# Reading a nanobody interface on an HPt domain, edit by edit

The target is an HPt domain-containing protein from Alphaproteobacteria: MNKTSETADLIDFSQIDALLSAAGRDGVNDIMRAFWRSTDNLTSQLKRQLEDEDFAEAARTSHAIKGSAANVGACLLSAAARSVETDCRNSDAASAIAAFDDLLSAYQETRRVLSAHIDDAA

The starting binder is a 118-residue nanobody (VHH): QVQLVETGGGLVQPGGSLKLSCAASGSISDFWLMGWYRQAPGKQRELVATMLSSGTIVSEDSVKGRFTISRDNAKNTVYLQMNSLKPEDTAVYYCNAGERLDLGVKYWGQGTQVTVSS

The two are predicted to dock like this:
Amino acid sequence: MNKTSETADLIDFSQIDALLSAAGRDGVNDIMRAFWRSTDNLTSQLKRQLEDEDFAEAARTSHAIKGSAANVGACLLSAAARSVETDCRNSDAASAIAAFDDLLSAYQETRRVLSAHIDDAA
Amino acid sequence: QVQLVETGGGLVQPGGSLKLSCAASGSISDFWLMGWYRQAPGKQRELVATMLSSGTIVSEDSVKGRFTISRDNAKNTVYLQMNSLKPEDTAVYYCNAGERLDLGVKYWGQGTQVTVSS
Repeated sequence: MNKTSETADLIDFSQIDALLSAAGRDGVNDIMRAFWRSTDNLTSQLKRQLEDEDFAEAARTSHAIKGSAANVGACLLSAAARSVETDCRNSDAASAIAAFDDLLSAYQETRRVLSAHIDDAA
Repeated sequence: QVQLVETGGGLVQPGGSLKLSCAASGSISDFWLMGWYRQAPGKQRELVATMLSSGTIVSEDSVKGRFTISRDNAKNTVYLQMNSLKPEDTAVYYCNAGERLDLGVKYWGQGTQVTVSS
């Protein structure tokens, strides 16, 4: 009872469902594969940038994650990326690192939930 | 074992304020997220606001500016300050807490009634 509907509030499935209607499962899978690959790359970059205290670059990388996550309805991931971006613009290293840990957790769960949703939609 | 106990509900006139509190107790002392859902009669449960341990907030647009979520991580307690209450806010409000890697669906409180009526 408390699983799919609560995750729907943290992930907006309407974006993926619209893509399923427009492009079919294979089209959505291609879009999502590109998203996973890009996000893996961006989170790896972000990790290095935070370790190096390259806050201007980290803010830009976080901004990219925020935007692409919003486009696929990943609301929690997008919110976590916004927090990293803000903390980087304020040069608040400790807060940025904490928000980045949350971003990684949100990404892992987003990937699991969206992948399951797409598989179940057929 | 984890227990979530909500307090602070009640009857209030339109325009009034309430502050909800939810204290978590038990074997888990470090929740990744804590937040609030609500369920009005005949409707599905909906997210009101949730906060990650870092302070990141996700909230519904309809409550932004009126409701403020906060946490005291040392006390494992989450709060919801509700201002400018409207009859449409009438619902049972549920506390929710989740461990990392489980998107906030693991533990629920019993709910507290909020009624906004003249």

The site is mostly helical. It combines the target's Leu76, Ala79 and Ser83, an acid-rich stretch from Ala98 to Glu109, and an N-terminal segment carrying Glu6 and Asp9. The nanobody meets it with all three CDRs and some framework.

All structures and binding outcomes here are computed, not measured. Numbering is sequential along each chain, with no antibody scheme applied. Every edit is to the binder, and each variant is built on the running best.

## 1. Ser54→Asn

Ser54 in CDR2 packs against the target's Ala98 and Asp102, and hydrogen-bonds to Asp102 through both backbone and side chain. The variant shows sharply reduced predicted binding. No reliable pose emerges, and the edit is dropped. Asparagine is also polar, but its longer amide probably cannot reproduce the hydroxyl's close fit.

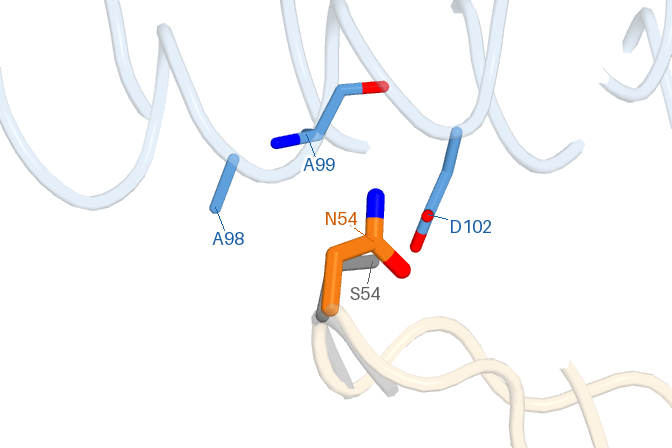
Ser54→Asn laid onto the earlier pose near Ala98, Ala99 and Asp102, with the old side chain gray, the new one orange and target residues blue. Each close-up shows one of several predicted models, with close polar atoms joined by dashes; the description keeps to bonds found in a majority of the models.

## 2. Leu52→Tyr and Arg100→Asn

Leu52 in CDR2 rests on the target's Leu76 and Asp102. Arg100 in CDR3 forms a salt bridge with Asp102 and hydrogen bonds to Ser105 and the Asp101 backbone. Together, the edits are predicted to be highly detrimental. The binder has no dependable placement, so neither is kept. Tyrosine may crowd the contact, and asparagine lacks arginine's charge and reach, but their effects cannot be separated.

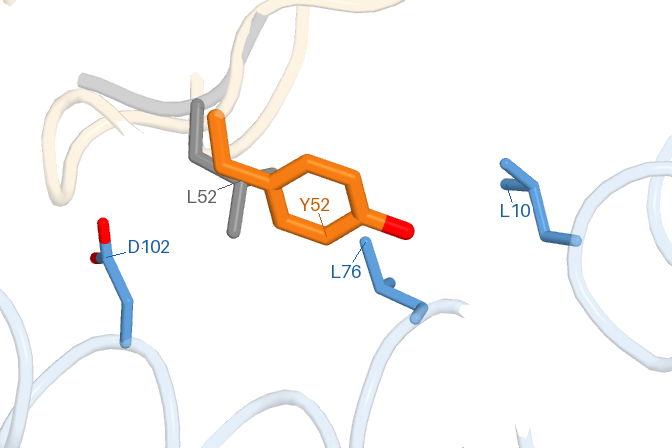
Leu52→Tyr on the earlier pose, beside target Leu10, Leu76 and Asp102.

## 3. Ile57→Thr and Leu103→Phe

Ile57 in CDR2 only grazes the target's Ala79 and Arg82, while Leu103 in CDR3 packs against Glu109. Predicted binding after these edits is stronger, making this the running best.

Thr57 stays peripheral, and Phe103 lies against target Ser105. Elsewhere, binder Leu47 trades target Asp9 for Leu10, which Thr50 also picks up. Binder Ser53 gains a backbone hydrogen bond to target Asp102 as Trp32 loses its own bond there. The gain may come from this resettling, and neither edit can be credited alone.

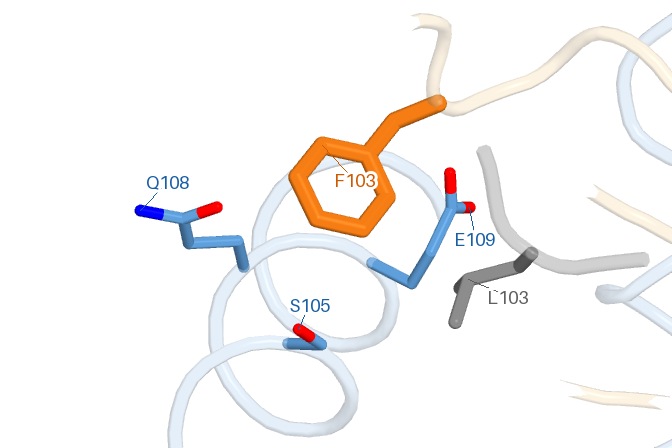
Leu103→Phe near target Ser105, Gln108 and Glu109, with the old binder laid onto the new pose.

## 4. Ser54→Thr

In the running best, Ser54 packs against the target's Ala98, Ala99 and Asp102 and makes two hydrogen bonds to Asp102. The modelled result is a setback, so serine stays. Threonine preserves both bonds but packs only on Ala98. Its extra methyl probably prevents a snug fit even though the hydroxyl still finds its partner.

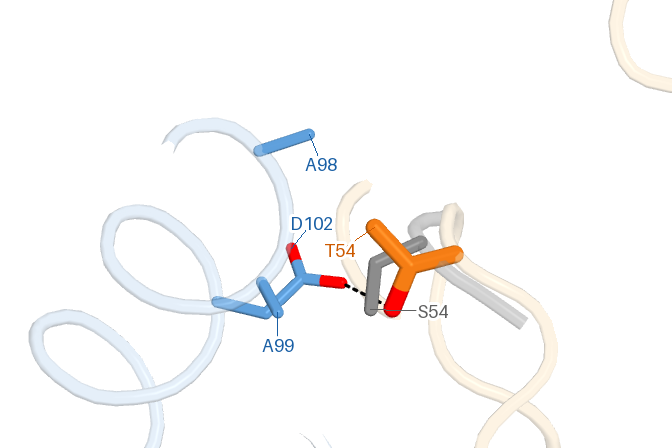
Ser54→Thr beside target Ala98, Ala99 and Asp102.

## 5. Ser54→Glu

This edit replaces the serine bonded to target Asp102 with an acid. Predicted binding is far down against the running best, and glutamate is discarded. The model cannot settle on a pose. Extra length is a likely problem, compounded by negative charge near the target's Asp101 and Asp102.

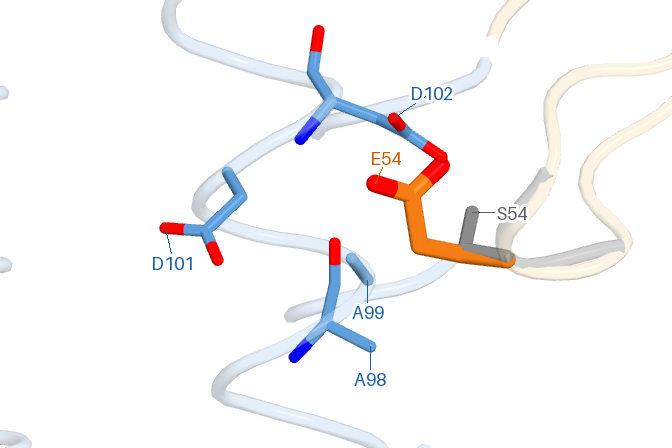
Ser54→Glu on the earlier pose, with target Ala98, Ala99, Asp101 and Asp102.

## 6. Trp32→Val

Trp32 in CDR1 covers the target's Leu76, Ser105 and Ala106. With valine in place, binding is expected to be much weaker than for the running best. No convincing complex forms, and tryptophan stays. Valine is hydrophobic too, but probably too small to span two helices as the broad indole ring does.

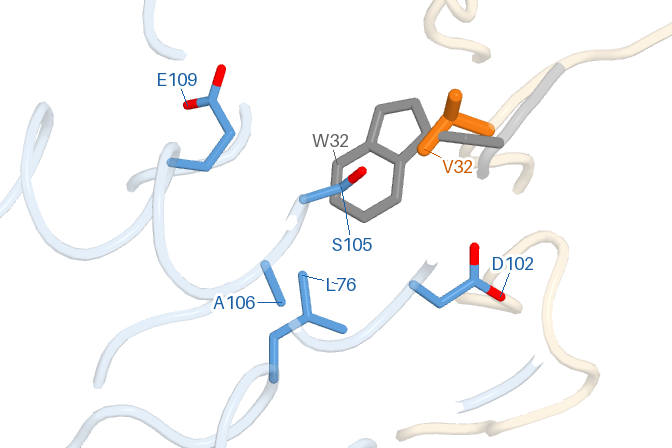
Trp32→Val on the earlier pose, near target Leu76, Asp102, Ser105, Ala106 and Glu109.

## 7. Phe103→Leu and Tyr107→His

Both positions are in CDR3, where Phe103 packs on the target's Ser105 and Tyr107 just brushes Asn2. The variant shows greatly improved predicted binding and becomes the running best.

Leu103 reaches target Ser105, Gln108 and Glu109, while His107 has no lasting contact. Leucine may fit this helix face better than a rigid ring. However, the starting design also has Leu103, so the advance over that design rests on Thr57, His107 or both, in a way their contacts do not explain.

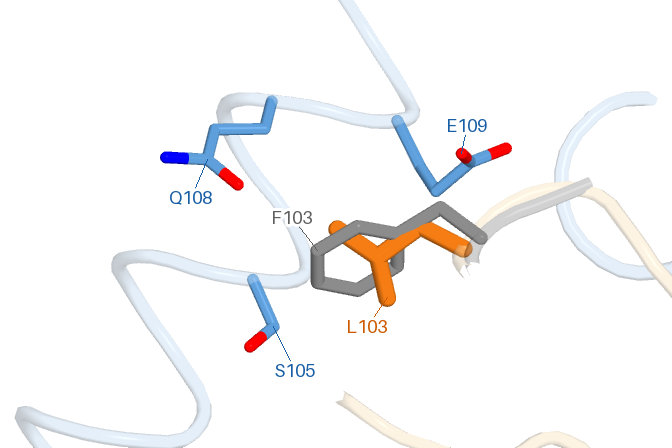
Phe103→Leu against target Ser105, Gln108 and Glu109.

## 8. Leu52→Val and Lys106→Arg

Leu52 contacts the target's Leu76 and Asp102, and Lys106 in CDR3 lies against Glu6. Applied to this binder, the pair is predicted to be severely detrimental. It yields no trustworthy pose and is set aside. Shorter valine may fail to reach Leu76, whereas arginine at least retains the positive charge, but this variant alone cannot assign the loss.

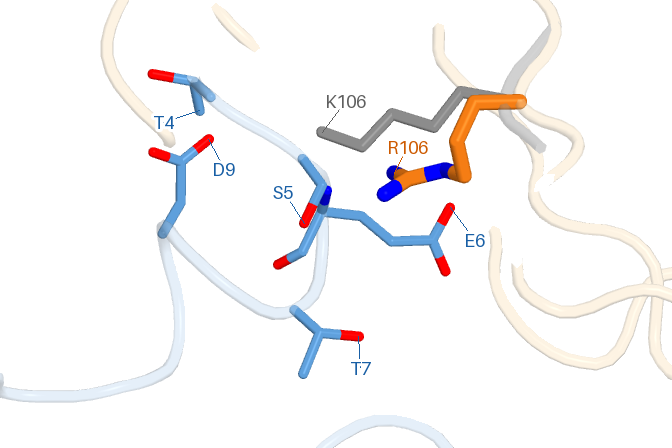
Lys106→Arg on the earlier pose, near target Glu6, Asp9 and their neighbors.

## 9. Trp32→Lys and Lys106→Tyr

Trp32 spans the target's Leu76, Ser105 and Ala106, while Lys106 touches Glu6. Modelled binding after these edits is far weaker. The pose is unresolved, and both are dropped. As with valine, losing the indole could be enough, although tyrosine also removes a positive charge beside an acidic segment.

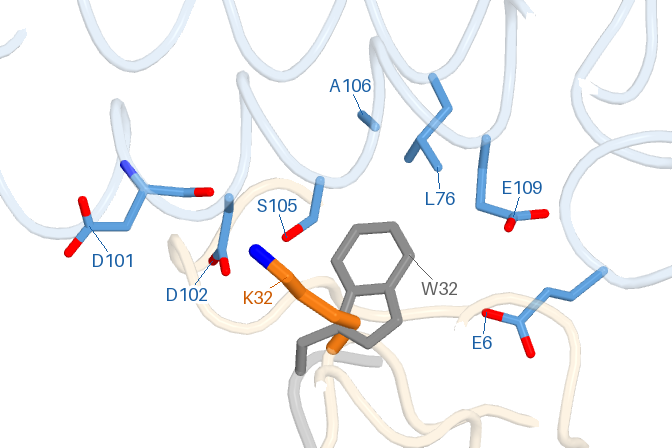
Trp32→Lys on the earlier pose, with target residues including Leu76, Asp102, Ser105 and Ala106.

## 10. Thr56→Arg

Thr56 in CDR2 packs on the target's Ala79 and hydrogen-bonds to Ser83. The prediction is a major setback, so threonine stays. The binder adopts a different pose, where Arg56 forms a salt bridge with target Glu53 and bonds to the Glu51 backbone. Arginine is probably too long for threonine's spot, and the new charge pair does not appear to compensate.

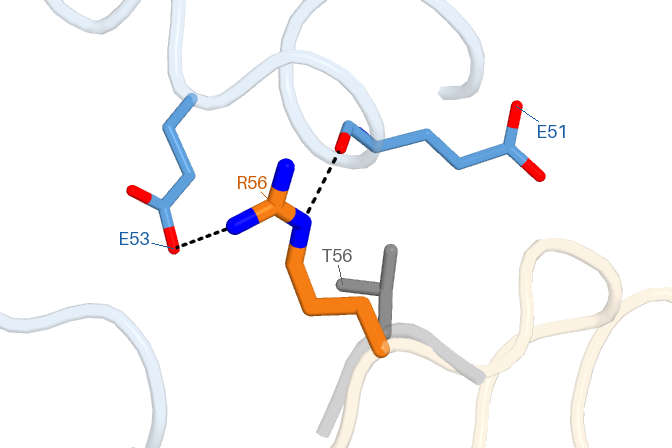
Thr56→Arg near target Glu51 and Glu53, with the old binder laid onto the new pose.

## 11. Ser54→Thr and Gly104→Asn

Ser54 bonds to the target's Asp102, and Gly104 in CDR3 makes a backbone hydrogen bond to Glu109. Computed binding is far down against the running best. No clear pose remains, and neither edit is kept. Thr54 alone had a smaller cost in an earlier background, so Asn104 may add to the damage by restricting a backbone that needs glycine's flexibility.

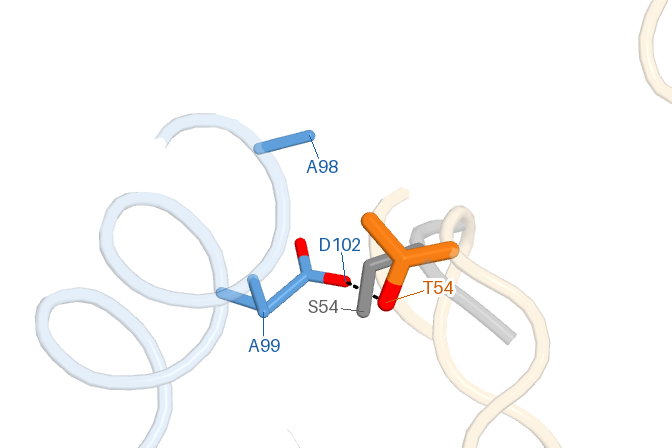
Ser54→Thr with target Ala98, Ala99 and Asp102.

## 12. Ile28→Leu and Thr56→Arg

Ile28 in CDR1 has no persistent target contact, while Thr56 engages the target's Ala79 and Ser83. With both edits in place, predicted binding is much weaker than for the running best, which stands. Leu28 also stays out of contact, and Arg56 again pairs with target Glu53 in a different pose. The resemblance to variant 10 points to arginine as the cause.

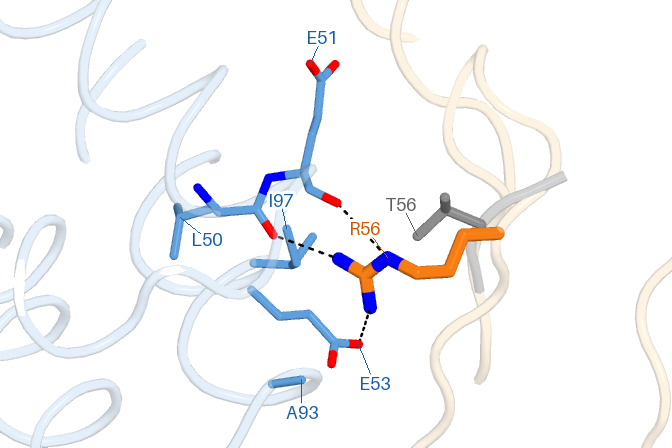
Thr56→Arg near target Leu50, Glu51 and Glu53, with the old binder laid onto the new pose.

## 13. Ser54→Trp and Thr57→Glu

Ser54 nestles against the target's Ala98, Ala99 and Asp102, whereas Thr57 only skims Ala79 and Arg82. The variant shows heavily reduced predicted binding. It lacks a credible pose and is not carried forward. Glu57's share is unknown, but tryptophan likely overfills a position where even threonine is unfavorable.

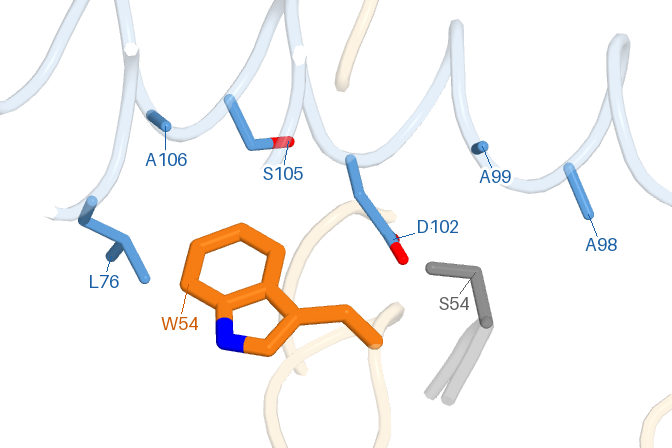
Ser54→Trp among target residues including Ala98, Ala99 and Asp102.

## 14. Lys106→Arg

Lys106 packs against the target's Glu6 without forming a salt bridge. On its own, this edit is predicted to be highly beneficial, and it joins the running best.

Arg106 forms a salt bridge with target Asp9, plausibly helped by the reach of its guanidinium group. In the framework, Tyr37 shifts its packing from target Asp9 to Glu6 and gains a bond to the Asp9 backbone, while Leu47 picks up Ala8. Binder Ser54 loses some packing on target Asp102 but keeps its hydrogen bonds. This result also implicates Leu52→Val in the loss in variant 8.

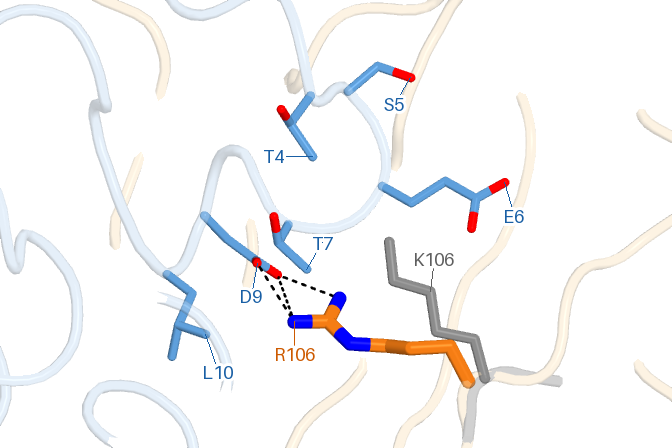
Lys106→Arg beside target Glu6, Asp9 and their neighbors.

## 15. Leu33→Lys and Leu103→Pro

Leu33 in CDR1 lightly touches the target's Asp9 and Leu76, while Leu103 packs on Ser105, Gln108 and Glu109. Binding after these edits is expected to be far weaker, and both are dropped. In a different pose, Lys33 forms a salt bridge with target Asp102, and Pro103 sits on Leu76 and Ala79. Either the new charge or a proline-stiffened CDR3 could drive the move.

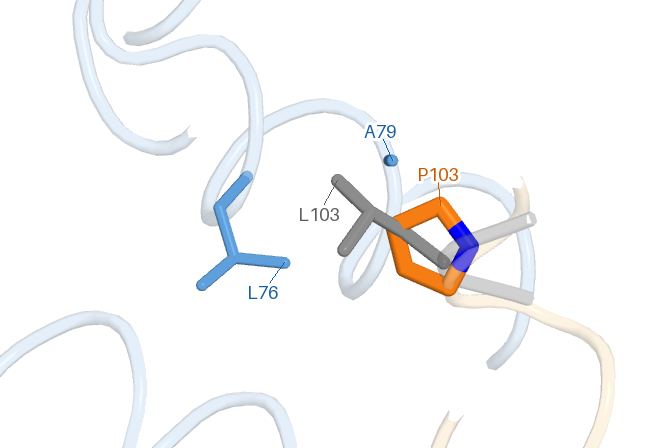
Leu103→Pro near target Leu76 and Ala79, with the old binder laid onto the new pose.

## 16. Ser53→Tyr and Arg100→Lys

Ser53 in CDR2 bonds to the target's Asp102 through backbone and side chain. Arg100 pairs with the same aspartate and bonds to Ser105 and the Asp101 backbone. The computed outcome is a large setback, so neither edit is kept.

Tyr53 retains only the backbone bond, and Lys100 makes a lone salt bridge with target Asp101. The pose shifts, and binder Tyr37 loses target Glu6 and Asp9. Both edits strip bonds from Asp102, so either may contribute.

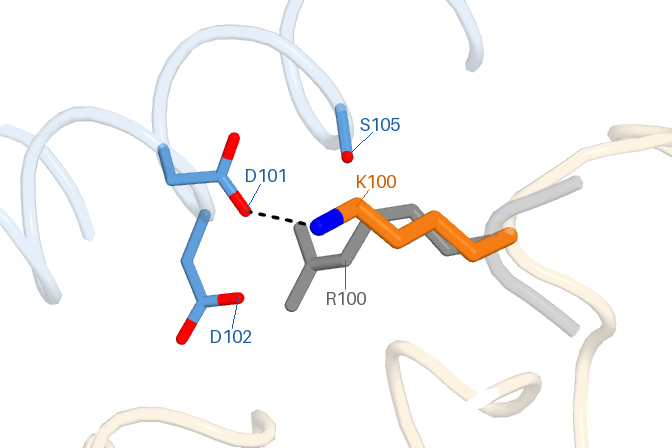
Arg100→Lys near target Asp101, Asp102 and Ser105.

## What this target wants from a binder

The best design overall is variant 14, which carries Ile57→Thr, Lys106→Arg and Tyr107→His and is predicted to bind far better than the start: QVQLVETGGGLVQPGGSLKLSCAASGSISDFWLMGWYRQAPGKQRELVATMLSSGTTVSEDSVKGRFTISRDNAKNTVYLQMNSLKPEDTAVYYCNAGERLDLGVRHWGQGTQVTVSS

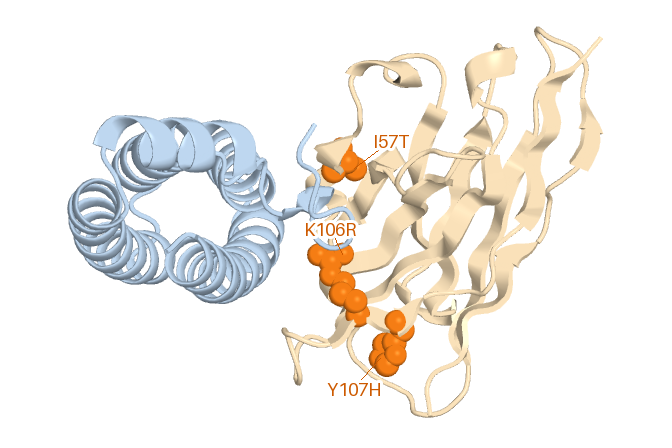
The final complex, with the target pale blue, the binder pale orange and side chains that differ from the start as orange spheres.

The predictions favor a binder that satisfies two target aspartates. Asp102 takes small hydroxyls at binder positions 53 and 54, plus an arginine at 100. Asp9 takes Arg106, supported by hydrogen bonds from Tyr37 and Thr50.

Between them, the target's Leu76 suits hydrophobic cover from the broad ring of Trp32, with Leu52 and Val58 alongside. A compact Thr56 serves target Ala79 and Ser83, while the binder's Leu103 and Gly104 backbone hold the helix around Glu109. The evidence for positions 53, 100 and 104 comes from contacts and paired edits, and positions 37, 50 and 58 are untested.

The predictions argue against enlarging Ser54, shrinking Trp32, replacing Leu52 or putting arginine at 56. Although the site is acidic, a new salt bridge appears to help only when the rest of the interface stays in place.